Biochemist: The target is thiopurine S-methyltransferase from Verrucomicrobiota, or possibly one domain of it: MQINKERDWESFYQANELSWDYGEASPGLVDFLSSSRNEIPLGRALVPGCGRGHDARALAEAGWNVLGMDIAPSSIPMAKQLATENGLEIDFQLGDFLSEKPTIQFDLIFEHTLFCAINPNKREDYIQATKNWLKPRGQYLAVNYIITEDDGEPPFSTSAEELDIKFRPFFNLVNRWVPRSFENRQDKELMNLWSLN

The starting design is a nanobody: ELQLVESGGGLVQAGGSLTVSCAASGRWFRYYTMGWSRQAPGKERELVAGISFLGKTKYADTVKGRFTISRDNAKNTLYLQMNSLKPEDTAMYYCAANVGWQGEGGYPYWGQGTQVTVSG

The two are predicted to dock like this:
Amino acid sequence: MQINKERDWESFYQANELSWDYGEASPGLVDFLSSSRNEIPLGRALVPGCGRGHDARALAEAGWNVLGMDIAPSSIPMAKQLATENGLEIDFQLGDFLSEKPTIQFDLIFEHTLFCAINPNKREDYIQATKNWLKPRGQYLAVNYIITEDDGEPPFSTSAEELDIKFRPFFNLVNRWVPRSFENRQDKELMNLWSLN
Amino acid sequence: ELQLVESGGGLVQAGGSLTVSCAASGRWFRYYTMGWSRQAPGKERELVAGISFLGKTKYADTVKGRFTISRDNAKNTLYLQMNSLKPEDTAMYYCAANVGWQGEGGYPYWGQGTQVTVSG
Repeated sequence: MQINKERDWESFYQANELSWDYGEASPGLVDFLSSSRNEIPLGRALVPGCGRGHDARALAEAGWNVLGMDIAPSSIPMAKQLATENGLEIDFQLGDFLSEKPTIQFDLIFEHTLFCAINPNKREDYIQATKNWLKPRGQYLAVNYIITEDDGEPPFSTSAEELDIKFRPFFNLVNRWVPRSFENRQDKELMNLWSLN
Repeated sequence: ELQLVESGGGLVQAGGSLTVSCAASGRWFRYYTMGWSRQAPGKERELVAGISFLGKTKYADTVKGRFTISRDNAKNTLYLQMNSLKPEDTAMYYCAANVGWQGEGGYPYWGQGTQVTVSG
């Protein structure tokens, strides 16, 4: 029996209990954007689970044409406001990355702690969604949160081996590395860059 | 935490060869971008070579063609093969575990170093 419950993410916004939100983009993403500019051509990027848009803004500042998506209605106006305050034009849309039918496809998908937030019994759907939102030869960049045990609530446990089993049928691993992290996530994150077959 | 211990340094004649190694213990050695840096007396530490999880390498221009970085993930060991050594290569050589795609996120873990002295 699957013991994992769907988390009501909107309720956390309503309660202003955003413990996952550090007020800035992933340090790993920031470093990647500064070092990979000549190796990854700019284009359209999707940030599913964008929250208040910190990572989306970092991508936009690096020259990406960004769409942020989140399932929590309250996150969208917060993300739009922060983008406007920073002088950035970023599209933010309410949506469920897993179930929404793409009307356009992207050159890059970036996620930060989204895979670990998805109910494990929907991880196959997550892989399929990732494929559907990407252009041919599109790339999926993740800051994956890797813990060995969970309490049946997000963040859920995973491993590099599980990621390989689920992604390698459809993606080629370009690289995997330990990123710079927020202090309390040190030694708990791996970054993965996958290229769609 | 990752711990790093270098070995294999010593005195060598100019034109000679030497291999230094770095034994690692701790989580995720294979997923760090590993590197060698060196520091000569009175000089700043400089990156010499780096190697990623998938074996992509980078070298400082001053050592290209003479030095080879490699890793053995099964043994959690990093190597630097140094050929055609010059007196200018005299330095303390440090193993580092770097964060980021090519080490750009900094160096959270360092060894204590191994001395390489090239006599001319």

How does it sit on the target?

Structural biologist: Every structure and outcome here is computed, and none is measured in an assay. Numbering runs sequentially along each chain, with no antibody scheme.

The nanobody sits mainly along the target's strand and loop from N175 to R180. Binder residues Y31 in CDR1 and G100 in CDR3 form backbone hydrogen bonds with target V178. In CDR1, W28 nestles against the target's I146, V178 and D187 through L190, while F53 in CDR2 rests on target R176. In CDR3, V99 lies along target V178 through R180, and W101, Q102 and E104 reach the target's D31 to E39 region. Binder R27, Y32 and Y109 hydrogen-bond to target D187.

Biochemist: Call the best design so far the template. Does the binder substitution W101L tend to improve or spoil binding?

Structural biologist: It is predicted to spoil it badly. In the template, W101 lies against the target's F32, W177 and L193, whereas the leucine candidate cannot be placed reliably. Leucine keeps the hydrophobic character but lacks the broad ring, so hydrophobicity alone seems insufficient here.

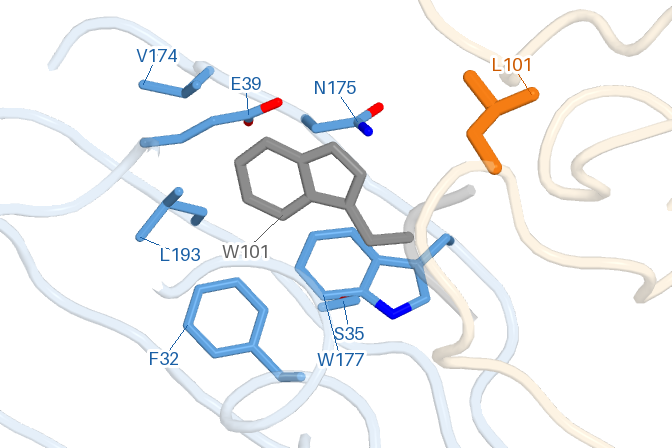
W101L laid onto the template's pose near target F32, W177 and L193, with the old side chain gray, the new one orange and target residues blue. Each close-up shows one of several predicted models, with close polar atoms joined by dashes; the text counts only contacts that most of the models share.

Biochemist: How does Y31T alter the interaction?

Structural biologist: The predicted interaction is greatly diminished. Besides its backbone bond, the binder's Y31 contacts target A160, R176 and L190. With threonine, no dependable binding mode emerges. Threonine has the same backbone groups, so the likely cause is its short side chain, which cannot cover that surface.

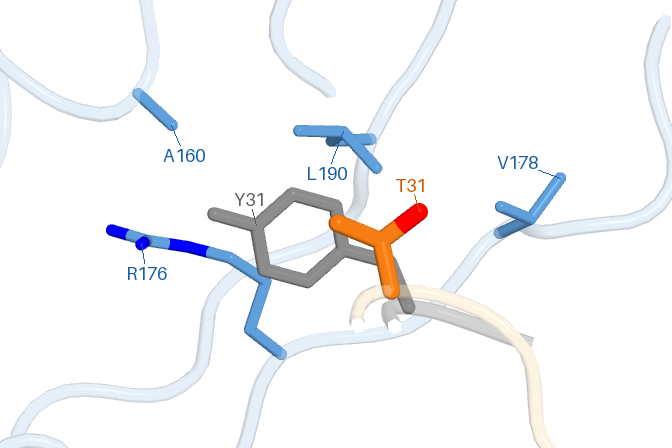
Y31T laid onto the template's pose, beside target A160, R176, V178 and L190.

Biochemist: What is the effect of G105R on recognition of the target?

Structural biologist: Predicted recognition suffers. G105 in CDR3 only grazes target D31 and R180, and the arginine candidate's placement is uncertain. A long, positive side chain might crowd the loop or be repelled by R180.

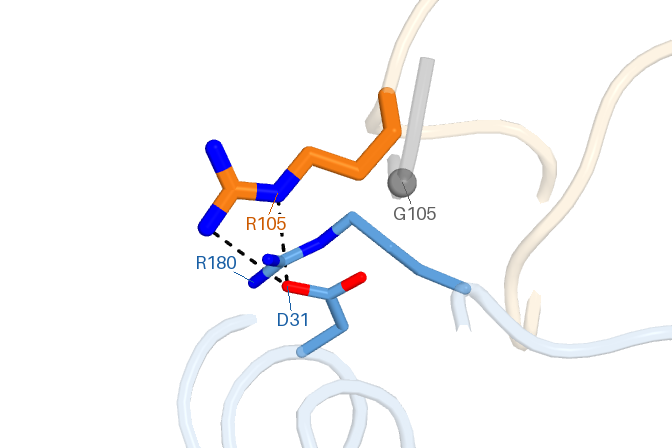
G105R with target D31 and R180.

Biochemist: If we introduce Y109N, should we expect the binder to improve?

Structural biologist: No, expect a decline. Y109, at the end of CDR3, hydrogen-bonds to target D187, and the candidate has no well-defined position on the target. Asparagine can also donate hydrogen bonds, but it probably cannot reach as far as the tyrosine hydroxyl.

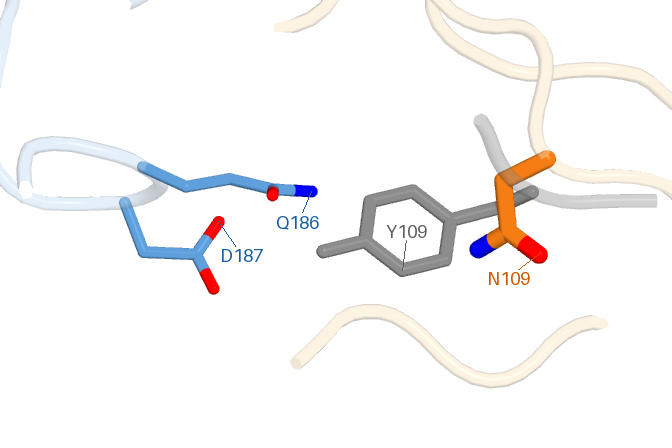
Y109N laid onto the template's pose, beside target Q186 and D187.

Biochemist: Would the G105D candidate outcompete the template?

Structural biologist: No, it is predicted to lose. Glycine's light contact with target D31 and R180 again gives way to an uncertain complex. Since both charges do worse here, a need for glycine's small size or flexibility is a simpler explanation than electrostatics.

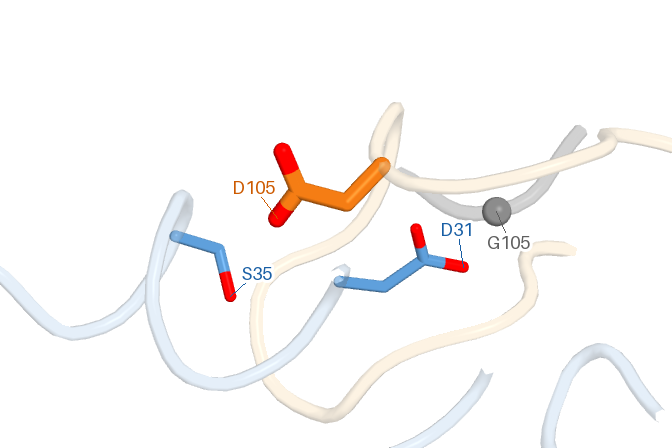
G105D with target D31 and S35.

Biochemist: Should I expect Y31I to boost binding?

Structural biologist: No, expect a steep decline. The isoleucine candidate has no trustworthy fit to compare with tyrosine's against target A160, R176 and L190. Polar threonine and hydrophobic isoleucine both fare poorly, which suggests that the ring's reach and flat shape matter. Both also branch next to the backbone, which may contribute.

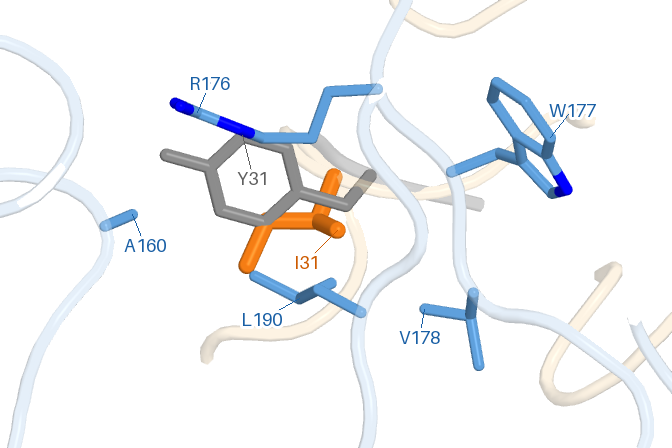
Y31I laid onto the template's pose, beside target A160, R176, W177, V178 and L190.

Biochemist: Does P108R tend to improve or spoil binding?

Structural biologist: It is predicted to improve it. P108 in CDR3 makes no consistent contact, while arginine lies against target Q186 and hydrogen-bonds to it. Its length apparently brings an unused position into the interface, and its positive charge may suit the neighbouring target D187. This candidate becomes the template.

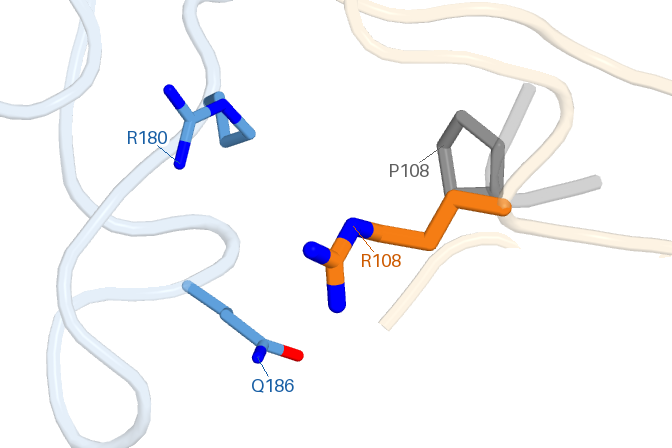
P108R with target R180 and Q186.

Biochemist: How does Y32T change the interaction?

Structural biologist: The modelled interaction is much diminished. In this template, Y32 of CDR1 leans on target V178, and with threonine the nanobody finds no convincing orientation. The ring may help shelter the backbone bonds to V178, which a short side chain would do less well.

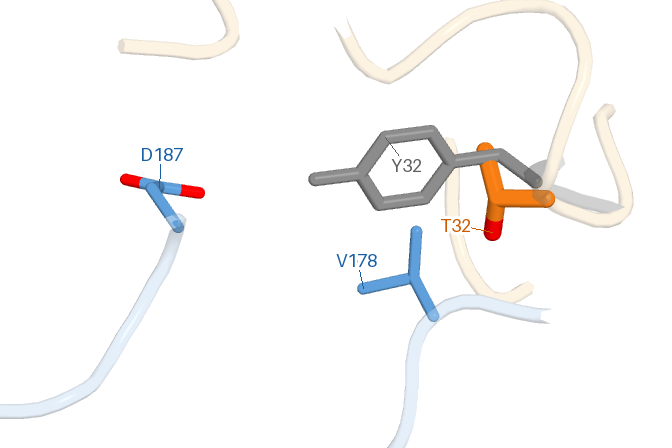
Y32T laid onto the template's pose, beside target V178 and D187.

Biochemist: What does W101E do to recognition?

Structural biologist: Predicted recognition improves. Here tryptophan contacts target F32, N175, W177 and L193. Glutamate gives up F32 and L193, stays against W177 and forms a hydrogen bond with N175. That bond may outweigh the lost hydrophobic contact, a compensation that leucine's side chain cannot offer.

Other contacts shift too. Binder Y31 trades target W177 for A160, and binder F53 regains target R176. Binder W28 loses target V178, and binder Q102 loses its bond to target E39. W101E joins P108R in the template.

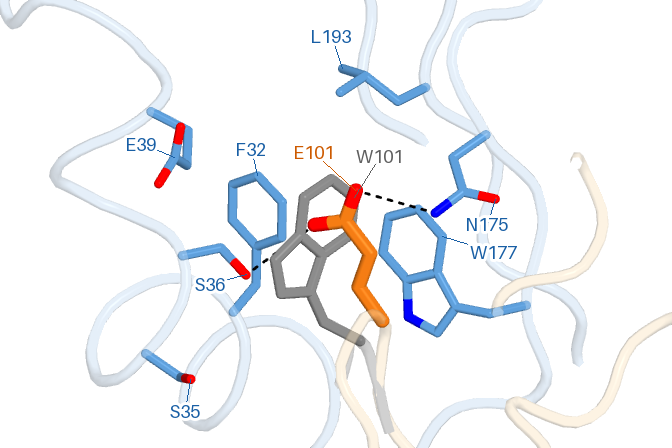
W101E with target F32, E39, N175, W177 and L193.

Biochemist: If we introduce E104P, should we expect an improvement?

Structural biologist: No, expect a large decline. The binder's E104 rests against target D31 and S35, and the proline candidate cannot be positioned with confidence. Proline restricts the backbone and removes its amide hydrogen, so it may distort CDR3 as well as removing those contacts.

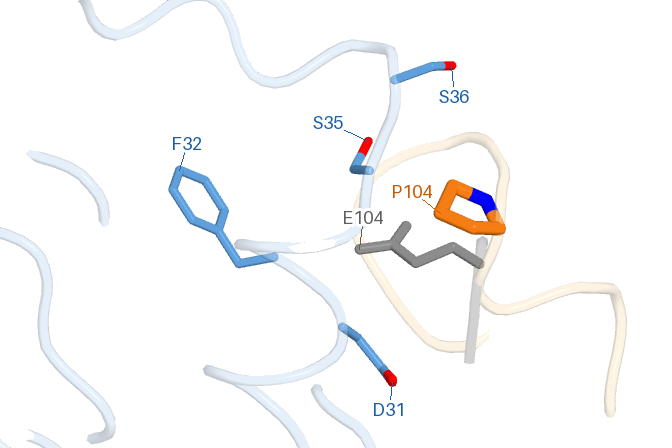
E104P with target D31, F32, S35 and S36.

Biochemist: Would E101Y outcompete the template?

Structural biologist: No, the prediction is that it would lose. Tyrosine keeps contact with target N175 and W177, adds F32 and hydrogen-bonds to E39, but loses glutamate's bond to N175. Binder Q102 and E104 gain bonds to target E39 and S35 respectively, binder W28 recovers target V178, and binder Y31 leaves target A160. The added contacts do not explain the decline, though the N175 bond may be especially valuable.

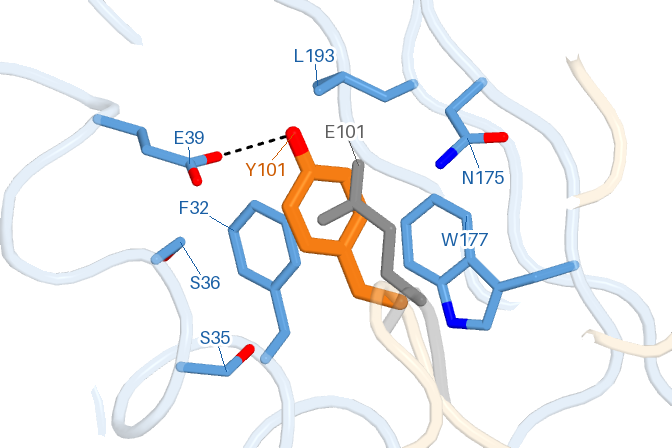
E101Y with target F32, E39, N175 and W177.

Biochemist: Should I expect Y32K to boost binding?

Structural biologist: No, expect a sharp decline. In the current template, Y32 both touches target V178 and hydrogen-bonds to D187. Lysine could in principle pair with that aspartate, yet no reliable complex results. Taken with threonine, this points to a need for the aromatic ring.

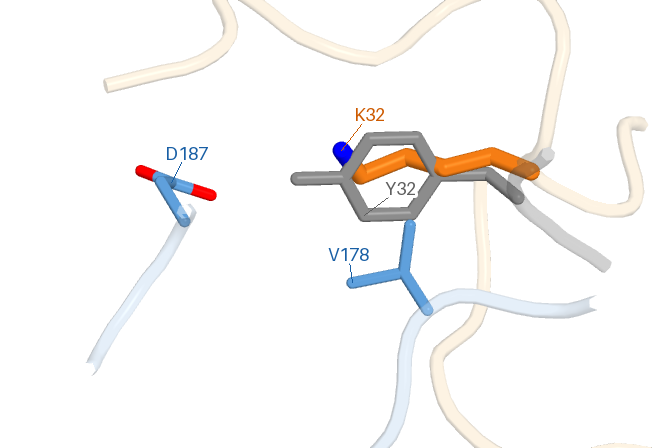
Y32K with target V178 and D187.

Biochemist: Does E101S tend to improve or spoil binding?

Structural biologist: It is predicted to spoil it. Serine still touches target W177, but the hydrogen bond to N175 disappears, presumably because serine is too short. As with tyrosine, losing that bond accompanies a poorer result.

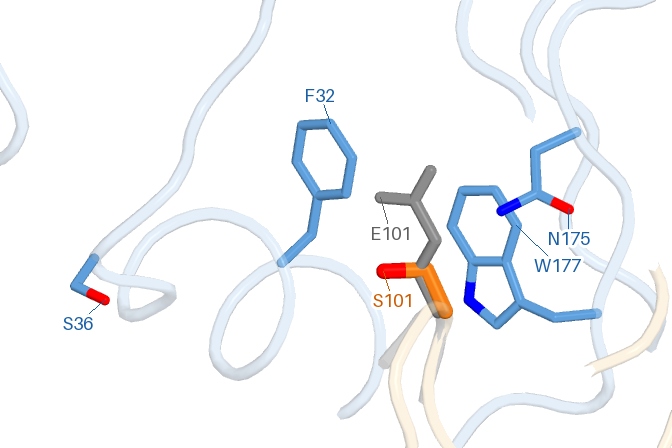
E101S with target F32, S36, N175 and W177.

Biochemist: How does F53L alter the interaction?

Structural biologist: The computed interaction is enhanced. Phenylalanine rests on target R176, whereas leucine meets W177, a suitable hydrophobic partner. Binder W28 regains target V178, and binder Y31 trades target A160 for W177. The smaller residue may let CDR1 and CDR2 settle better against the strand.

There are apparent costs: binder Y32 loses its bond to target D187, and framework residue E1 comes close to that aspartate, which shares its negative charge. F53L is carried into the template.

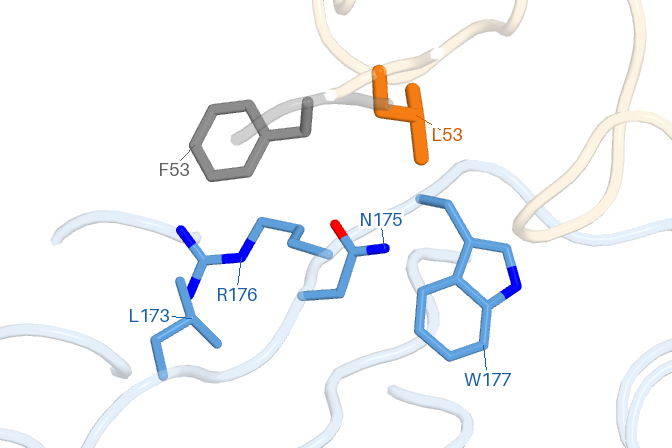
F53L with target L173, N175, R176 and W177.

Biochemist: How does L53W affect recognition?

Structural biologist: Predicted recognition suffers severely. Tryptophan leaves target W177, contacts L173 and R176, and hydrogen-bonds to N175. Those contacts alone do not account for so large a drop. Both aromatic residues miss W177 and trail leucine, however, which suggests that a compact side chain fits better.

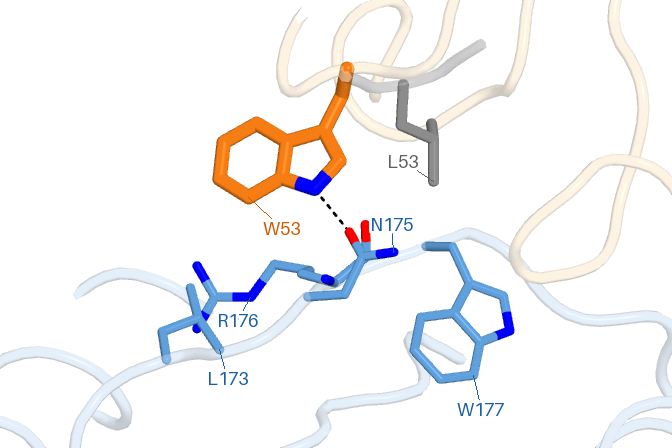
L53W with target L173, N175, R176 and W177.

Biochemist: If we introduce G100N, should we expect the binder to improve?

Structural biologist: No, expect a major decline. Glycine's backbone bond to target V178 is lost, and asparagine merely brushes target D31 and S35. Further along CDR3, E104, R108 and Y109 lose contacts with target D31, Q186 and D187 respectively. There is probably no room for this side chain, so the loop is displaced.

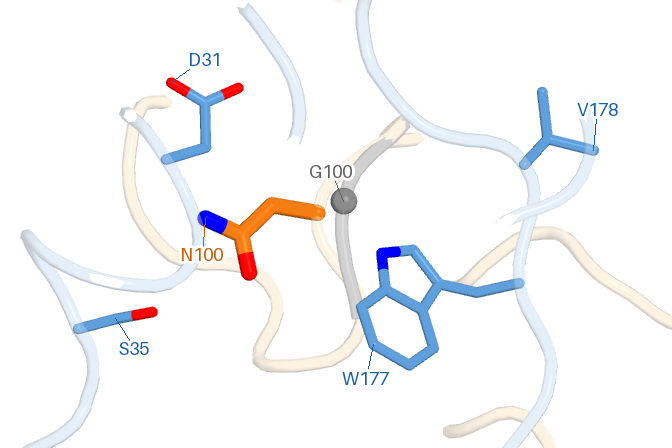
G100N with target D31, S35, W177 and V178.

Biochemist: Which candidate ranks highest overall?

Structural biologist: The one carrying F53L, W101E and P108R. Its predicted binding is far better than the starting design's, and its interface is modelled with confidence.

Its sequence is: ELQLVESGGGLVQAGGSLTVSCAASGRWFRYYTMGWSRQAPGKERELVAGISLLGKTKYADTVKGRFTISRDNAKNTLYLQMNSLKPEDTAMYYCAANVGEQGEGGYRYWGQGTQVTVSG

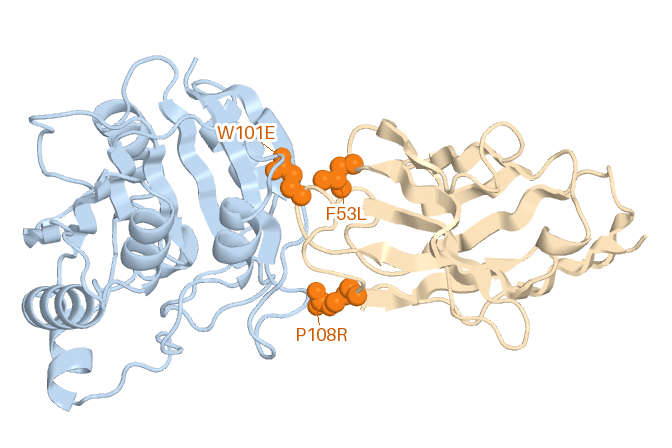
The whole final complex, with the target pale blue, the binder pale orange and the side chains from F53L, W101E and P108R as orange spheres.

Biochemist: What does this target want from a binder?

Structural biologist: The predictions favor backbone pairing with target V178 through binder Y31 and G100, with tyrosine rings at binder positions 31 and 32. Binder W28 and V99 supply hydrophobic contact around that core, although no candidate tests them.

Around these, they favor a compact hydrophobic leucine at binder position 53 against target W177, and a glutamate at 101 that reaches target N175. Binder R108 lies against target Q186 and, in the final model, forms a salt bridge with D187, which also accepts a hydrogen bond from binder Y109.

They disfavor replacing the binder's glycines at 100 and 105, putting proline at 104, swapping tyrosines 31, 32 or 109 for non-aromatic residues, and placing a large ring at 53. At 101, they favor glutamate's well-placed hydrogen bond over broader aromatic contact.